Q: The target is the DUF3846 domain-containing protein from Cnuibacter physcomitrellae.

Target sequence: MTSYLGVKIDAEGSIHIVEFAAEDVHDRLAALYRLIGCDVVETVDVHHGVTVWVDEEGLYRQDPNPMLTAVVRQSVPQQTPIHGAGVFLASTEDGDIASLSQDQALAVVQWWLHSSPTADLAAASFV

Starting binder: LIEKIKALMEVNKAMKEINEKIIELFKGPLTPEERKQLREYLDEYNKLKPEEFRLEREIREEMREMARQ

Computed backbone of the complex, before any changes:
């Protein structure tokens, strides 16, 4: 049983520290499905060893998330709009899920603090 | 307008104070007790951030109305 530490930006744009326990890949996916509210996930690489997990069908099944999009655009300025909630976790070199380090968790909190959903010019072009 | 600008300044001050506490919290290990404190700080952010956005939008709209006159 491994405990995981991450940061969630929910569908309303609010920020949360999240923790979940999992024994295998099935348990990890189930936790992500529960946290995000979906049944299939994909990833967006936000650099610095951090990956955000989101609904793979979010474009079709979820509302746009301006805060999540703005946070990711701190690292990926060209990022298209992201829909629904997102869970930030670390990734290993092999692509496995890991807990955020303290530095990574602080970075995500700081990115969120300095983001605005009123969007830069690139974000505004999609609405 | 002036009342909304003052309110935004108070929100910004509160958010800055919380940020300083969060940064201090991260200087040591995040034990379960520190994680509880972090959640409480983030709860405060989640209340303040929408107020910041609302006030910024309302101030911007009032300034646009004044410029049209």
């Amino acid at each position: 049983m491994t405990s995981y530490l991450g940061v969630k930006i929910d569908a309303e744009g609010s920020i949360h520290i999240v923790e979940f326990a999992a024994e295998d890949v099935h348990d990890r996916l189930a936790a992500l499905y529960r946290l995000i509210g979906c049944d299939v996930v994909e990833t967006v690489d936000v650099h610095h060893g951090v990956t955000v997990w989101v609904d793979e069908e979010g474009l079709y099944r979820q509302d746009p998330n301006p805060m999540l999009t703005a946070v990711v655009r701190q690292s990926v300025p060209q990022q298209t709009p992201i829909h629904g909630a997102g869970v930030f976790l670390a990734s290993t070199e092999d692509g496995d899920i890991a807990s955020l380090s303290q530095d990574q968790a602080l970075a995500v909190v700081q990115w969120w603090l300095h983001s605005s959903p009123t969007a830069d010019l690139a974000a505004a072009s999609f609405v | 307008l002036i009342e909304k600008i003052k309110a935004l300044m108070e929100v910004n001050k509160a958010m800055k104070e919380i940020n300083e506490k969060i940064i201090e919290l991260f200087k040591g290990p995040l034990t379960p007790e520190e994680r509880k404190q972090l959640r409480e700080y983030l709860d405060e952010y989640n209340k303040l951030k929408p107020e910041e956005f609302r006030l910024e939008r309302e101030i911007r709209e009032e300034m646009r109305e004044m410029a049209r006159q």

A: Every structure and binding effect discussed here is computed, not measured.

Q: The first trial is R64A, in the binder's second helix, where the arginine has no steady target contact. My claim is that predicted binding improves. Agree or disagree?

A: Disagree; it is about equal. Alanine makes no lasting contact either, so the starting design remains the template, the best so far.

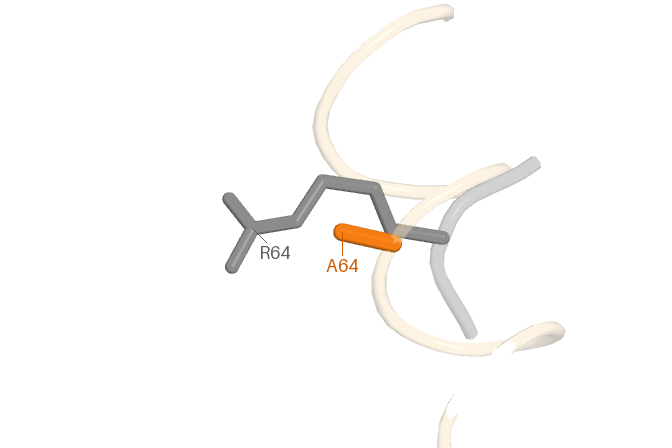
R64A, with no target residue near enough to draw; close-ups show old side chains gray, new ones orange and target residues blue. Here and below, any dashes link polar atoms that lie close in one sampled model; the discussion ignores those that don't recur across predictions.

Q: F53, in the same helix, rests against the target's P117. Does F53L reduce predicted affinity?

A: No, affinity seems to increase, and this variant becomes the template. Leucine keeps P117 and adds the target's M67 and S116. Its compact, branched shape probably fits this patch better than a flat ring.

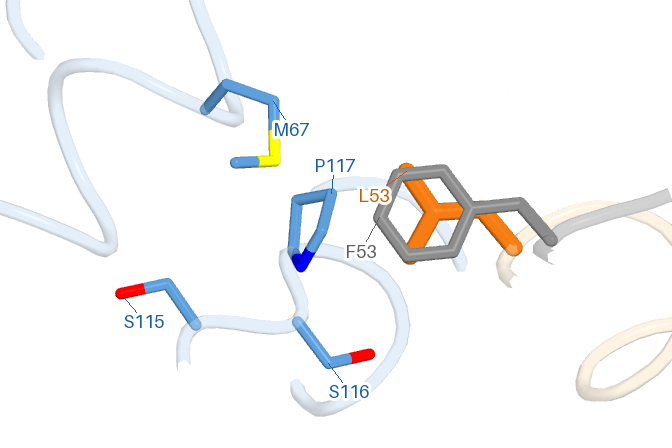
F53L beside target M67, S115, S116 and P117.

Q: L38, also in the second helix, leans on the target's I17. Tell me what L38V does to modelled affinity.

A: Lowers it. Valine only grazes I17, apparently too short to fill the space. Binder R35 also loses its packing with target E19, L53 with M67, and E56 its hydrogen bond to S116.

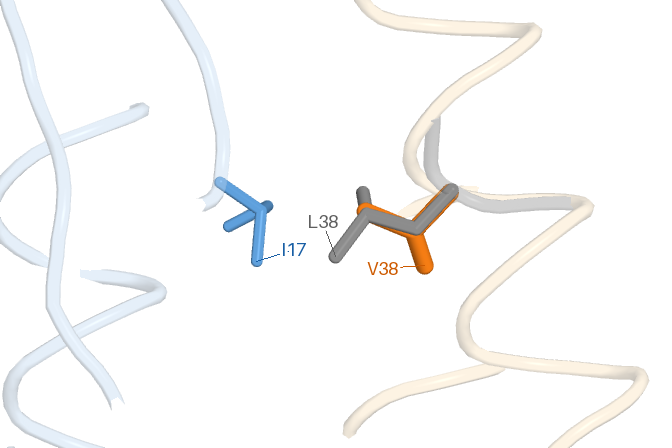
L38V beside target I17.

Q: F26, in the first helix, lies against the target's Q102, A105 and L106. Is complex formation predicted to be favoured or disfavoured by F26L?

A: Strongly disfavoured. No reliable binding arrangement emerges. Leucine is still hydrophobic, but may be unable to cover the stretch of target helix that the ring spans.

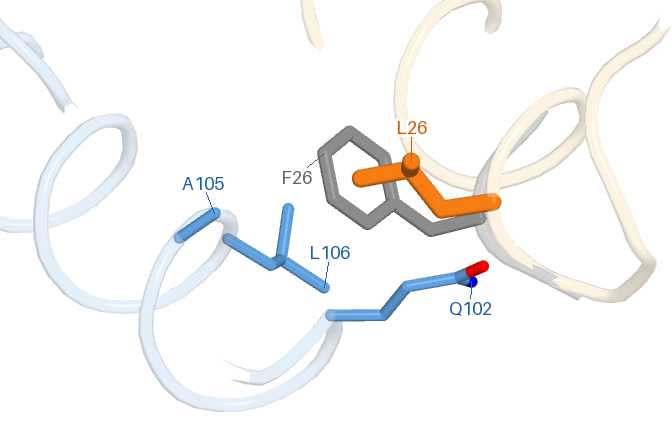
F26L laid onto the template's pose, with target Q102, A105 and L106.

Q: K49, in the second helix, touches the target's M67 and W112 and hydrogen-bonds to the backbone of L113 and S115. How does K49E change predicted affinity?

A: Probably lowers it sharply, and the variant cannot be placed with confidence. Lysine's ammonium group can donate hydrogen bonds to backbone carbonyls, whereas glutamate would likely repel them.

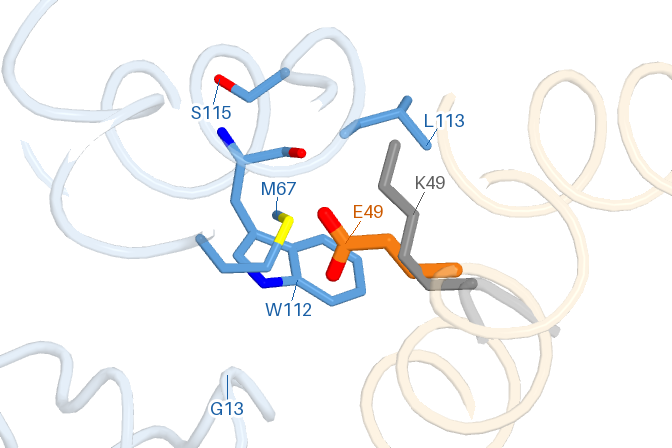
K49E laid onto the template's pose, with target G13, M67, W112, L113 and S115.

Q: N19, in the first helix, hydrogen-bonds to the target's Q110 and touches L113. Does N19G make this a weaker binder in the predictions?

A: Yes, much weaker. Glycine loses the bond and only brushes L113. Binder I23 gains contact with Q110, but K49 loses its bond to L113, and packing of R35 with target E19 and L42 with H16 disappears. Losing the amide probably matters, and glycine may also loosen the helix.

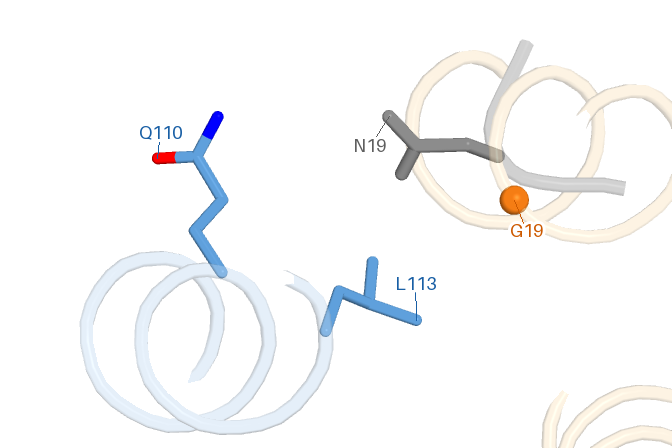
N19G beside target Q110 and L113.

Q: In the present template, R64 just grazes the target's F126. I claim R64W is predicted to bind better. Agree or disagree?

A: Disagree; it is about equal, and the template stays. Tryptophan finds no stable partner. With alanine also neutral, this position seems to lie outside the working interface.

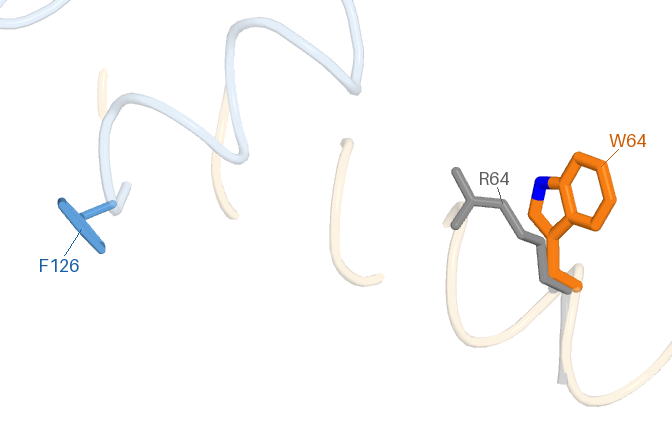
R64W near target F126.

Q: L42, in the second helix, sits against the target's strand residues I15, H16 and I17. Does L42F reduce predicted affinity?

A: Yes, affinity seems to fall steeply. Phenylalanine keeps those neighbours and adds target V109, while binder L53 loses M67. The contacts alone do not explain so large a drop; the ring may be too bulky.

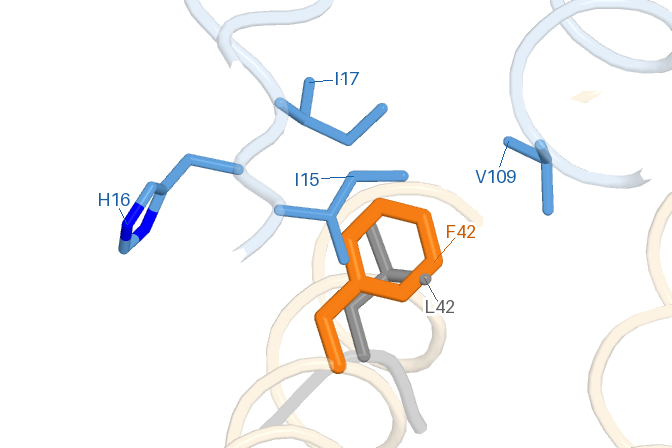
L42F beside target I15, H16, I17 and V109.

Q: R39, in the second helix, forms a salt bridge with the target's E19. Tell me what R39L does to modelled affinity.

A: Lowers it greatly. Leucine meets target I17 instead, and binder L42 loses I15 and H16. A hydrophobic contact appears to be a poor exchange for the charge pair.

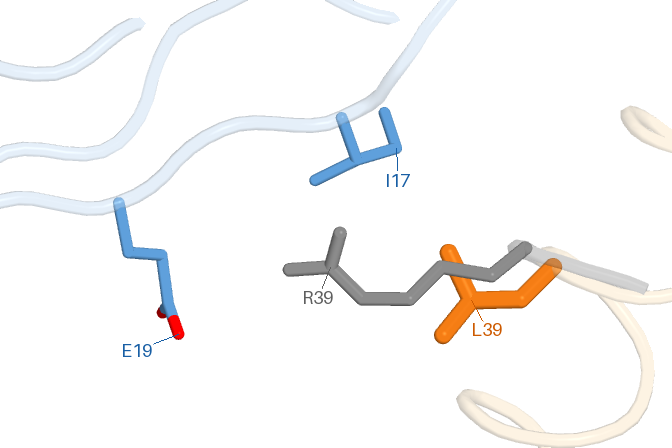
R39L beside target I17 and E19.

Q: R35, one turn earlier, both nestles against the target's E19 and forms a salt bridge with it. Is complex formation predicted to be favoured or disfavoured by R35Q?

A: Disfavoured. Glutamine hardly reaches E19. It is polar but shorter and uncharged, so the missing salt bridge is the likely cost.

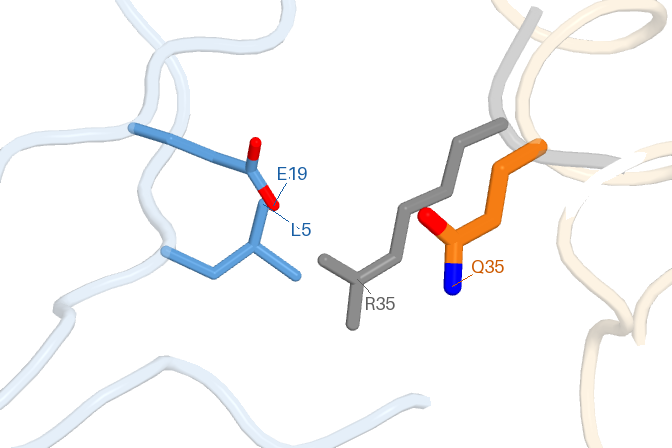
R35Q beside target L5 and E19.

Q: Back to K49, with its packing against target M67 and W112 and its bonds to the L113 and S115 backbone. How does K49L change predicted affinity?

A: Probably lowers it a great deal. Leucine retains only W112, and the binder shifts. N19 loses its bond to target Q110, R35 its packing with E19, and L42 with H16. Like glutamate, leucine cannot donate side-chain hydrogen bonds, which suggests that lysine's tip anchors the pose.

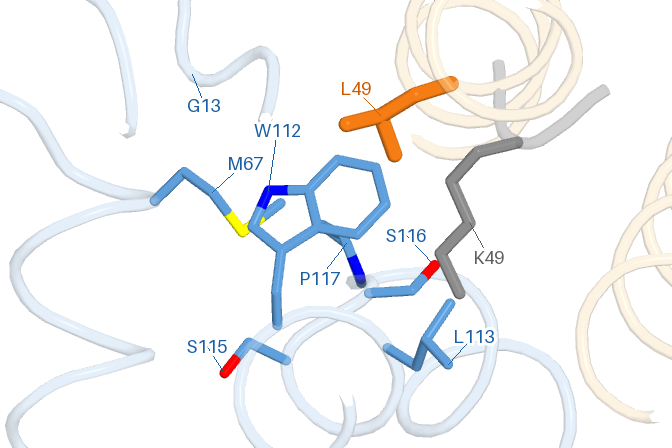
K49L with target G13, M67, W112, L113, S115, S116 and P117.

Q: R35A replaces the arginine paired with the target's E19. Does it make this a weaker binder in the predictions?

A: Yes, far weaker. Alanine has no sustained target contact; binder L53 also loses M67, and E56 its bond to S116. Glutamine's milder penalty suggests that side-chain reach counts here alongside charge.

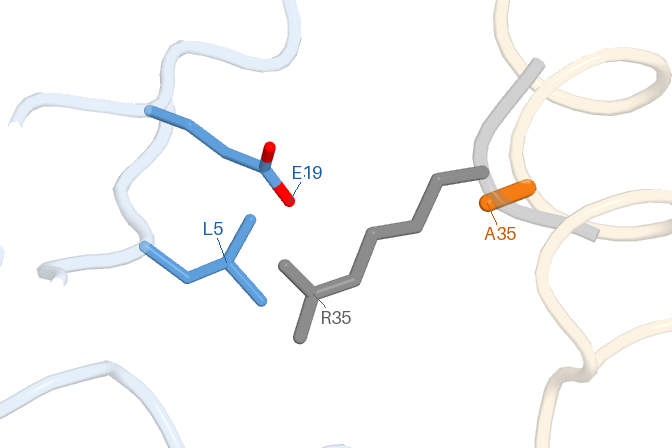
R35A with target L5 and E19.

Q: L42E replaces the leucine lying on the target's I15, H16 and I17. I claim predicted binding improves. Agree or disagree?

A: Disagree; it is much worse, with no dependable model of the complex. Burying a carboxylate beside isoleucines would probably cost its contact with water and return little.

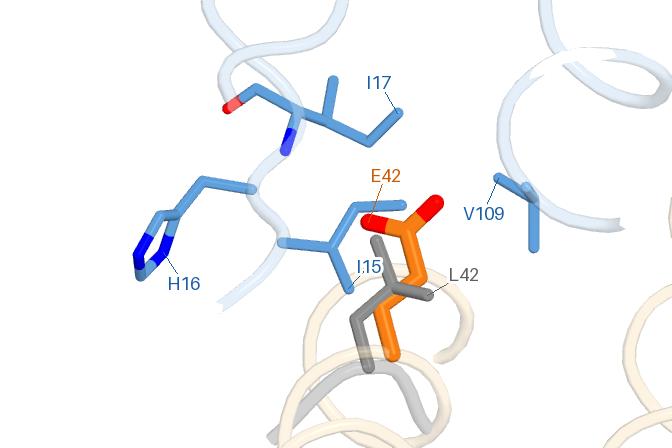
L42E laid onto the template's pose, with target I15, H16, I17 and V109.

Q: Does F26I, replacing the ring that covers the target's Q102, A105 and L106, reduce predicted affinity?

A: Yes, affinity seems to decrease greatly, and the docking is uncertain. Isoleucine fares as leucine does, suggesting that this site needs phenylalanine's size or flat face.

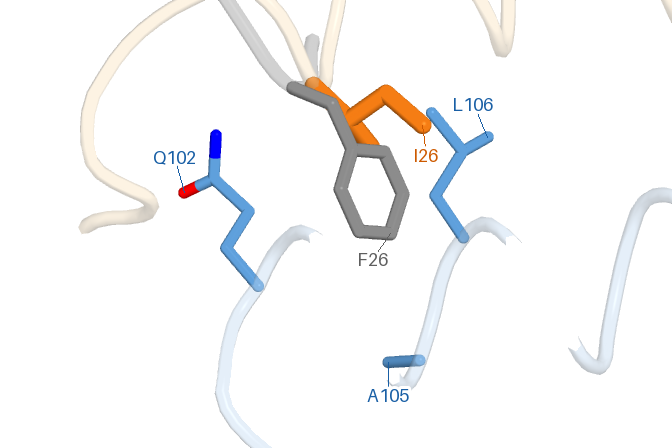
F26I beside target Q102, A105 and L106.

Q: Tell me what L42I, again at the leucine facing target I15, H16 and I17, does to modelled affinity.

A: Lowers it sharply, leaving no trustworthy pose. Isoleucine matches leucine's size but branches nearer the backbone. Together with phenylalanine and glutamate, this points to a site selective for shape as well as hydrophobicity.

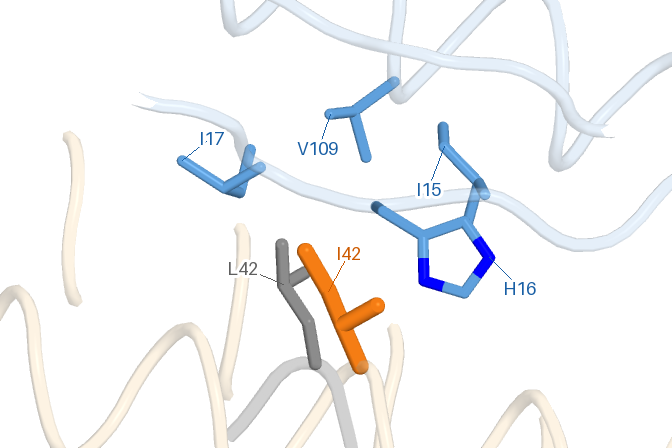
L42I beside target I15, H16, I17 and V109.

Q: L38H replaces the leucine resting on the target's I17. Is complex formation predicted to be favoured or disfavoured?

A: Heavily disfavoured, and the binder's placement is unresolved. A polar ring probably suits I17 poorly, while valine, hydrophobic though short, costs less.

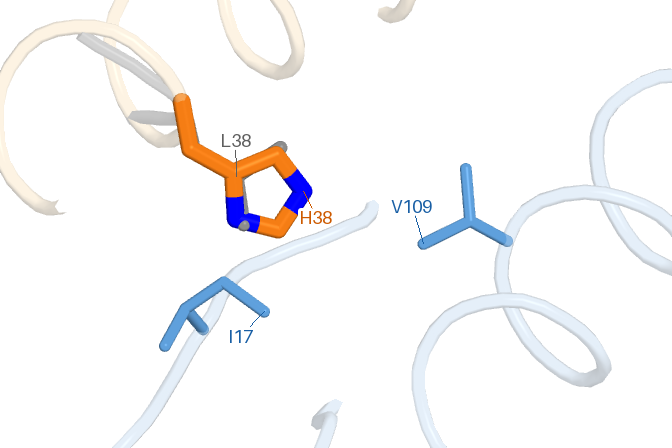
L38H laid onto the template's pose, with target I17 and V109.

Q: The template's L53 contacts the target's M67, S116 and P117. How does L53M change predicted affinity?

A: Probably lowers it. Methionine keeps only a glancing contact with M67. Its flexible, unbranched chain may fill the patch less snugly than leucine.

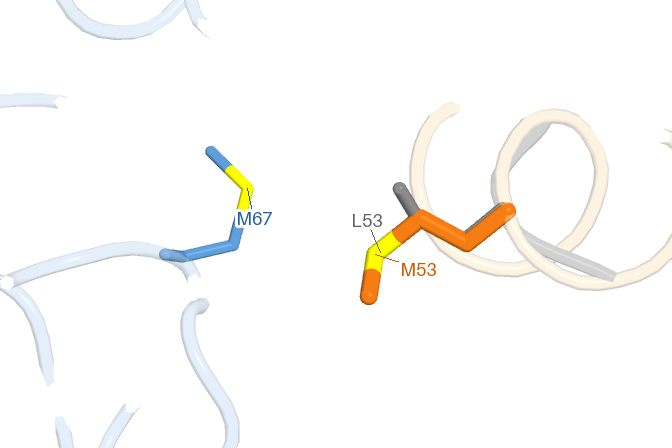
L53M near target M67, with the old binder laid onto the new pose.

Q: Y45, in the second helix, lies against the target's W112 and L113. Does Y45L make this a weaker binder in the predictions?

A: No, a stronger one, and it becomes the template. Leucine keeps both partners, although binder L42 loses H16. The contacts do not explain the gain; perhaps a smaller, wholly nonpolar side chain settles more easily here.

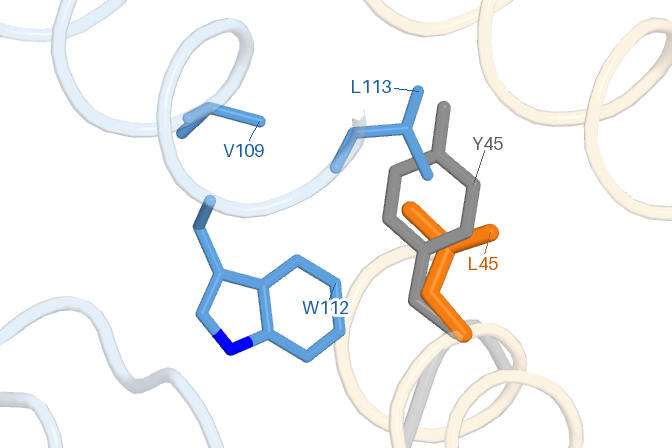
Y45L beside target V109, W112 and L113.

Q: R60, further along that helix, touches the target's T118. I claim R60I is predicted to bind better. Agree or disagree?

A: Disagree; it is about equal, so R60 stays. Isoleucine touches target A122 instead, apparently trading one peripheral contact for another.

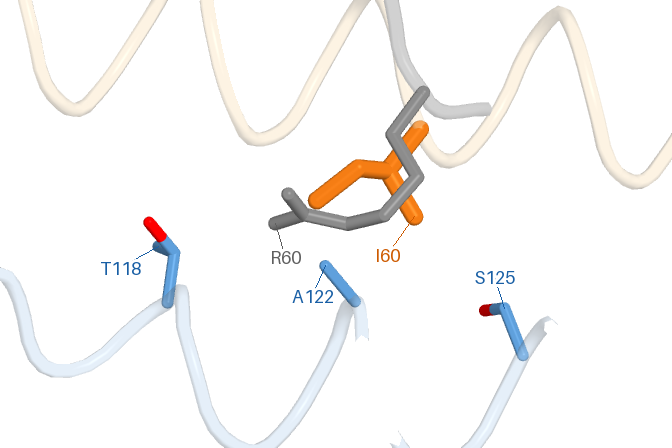
R60I with target T118, A122 and S125.

Q: Which design is best overall?

A: The one carrying Y45L/F53L. It is predicted to bind far better than the starting design, with a confidently modelled interface.

Final binder: LIEKIKALMEVNKAMKEINEKIIELFKGPLTPEERKQLREYLDELNKLKPEELRLEREIREEMREMARQ

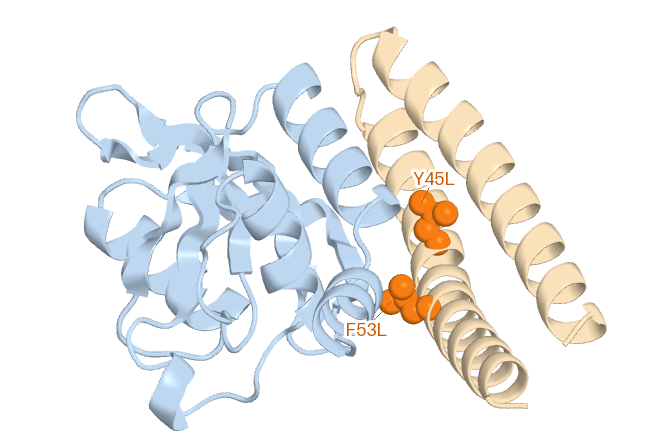
The whole final complex, with the target pale blue, the binder pale orange and the replaced side chains as orange spheres.

Q: What does this target want from a binder?

A: The predictions favour closely fitted hydrophobic side chains supported by polar anchors. Binder positions 38 and 42 want leucine against the target strand around I17. Leucine is also preferred at 45, against W112 and L113, and at 53, against M67, S116 and P117. Position 26 instead wants phenylalanine over Q102, A105 and L106.

The favoured polar residues are binder R35 and R39 for the target's E19, N19 for Q110, and K49 for the backbone of L113 and S115. Binder G28 and L30 also make backbone hydrogen bonds to target Q102, and N46 bonds to the I15 backbone, though no trial probes them.

The predictions argue against removing the tested anchors, putting polar groups at 38 or 42, or treating hydrophobic residues as interchangeable. Positions 60 and 64 tolerate the replacements tried but offer no predicted gain.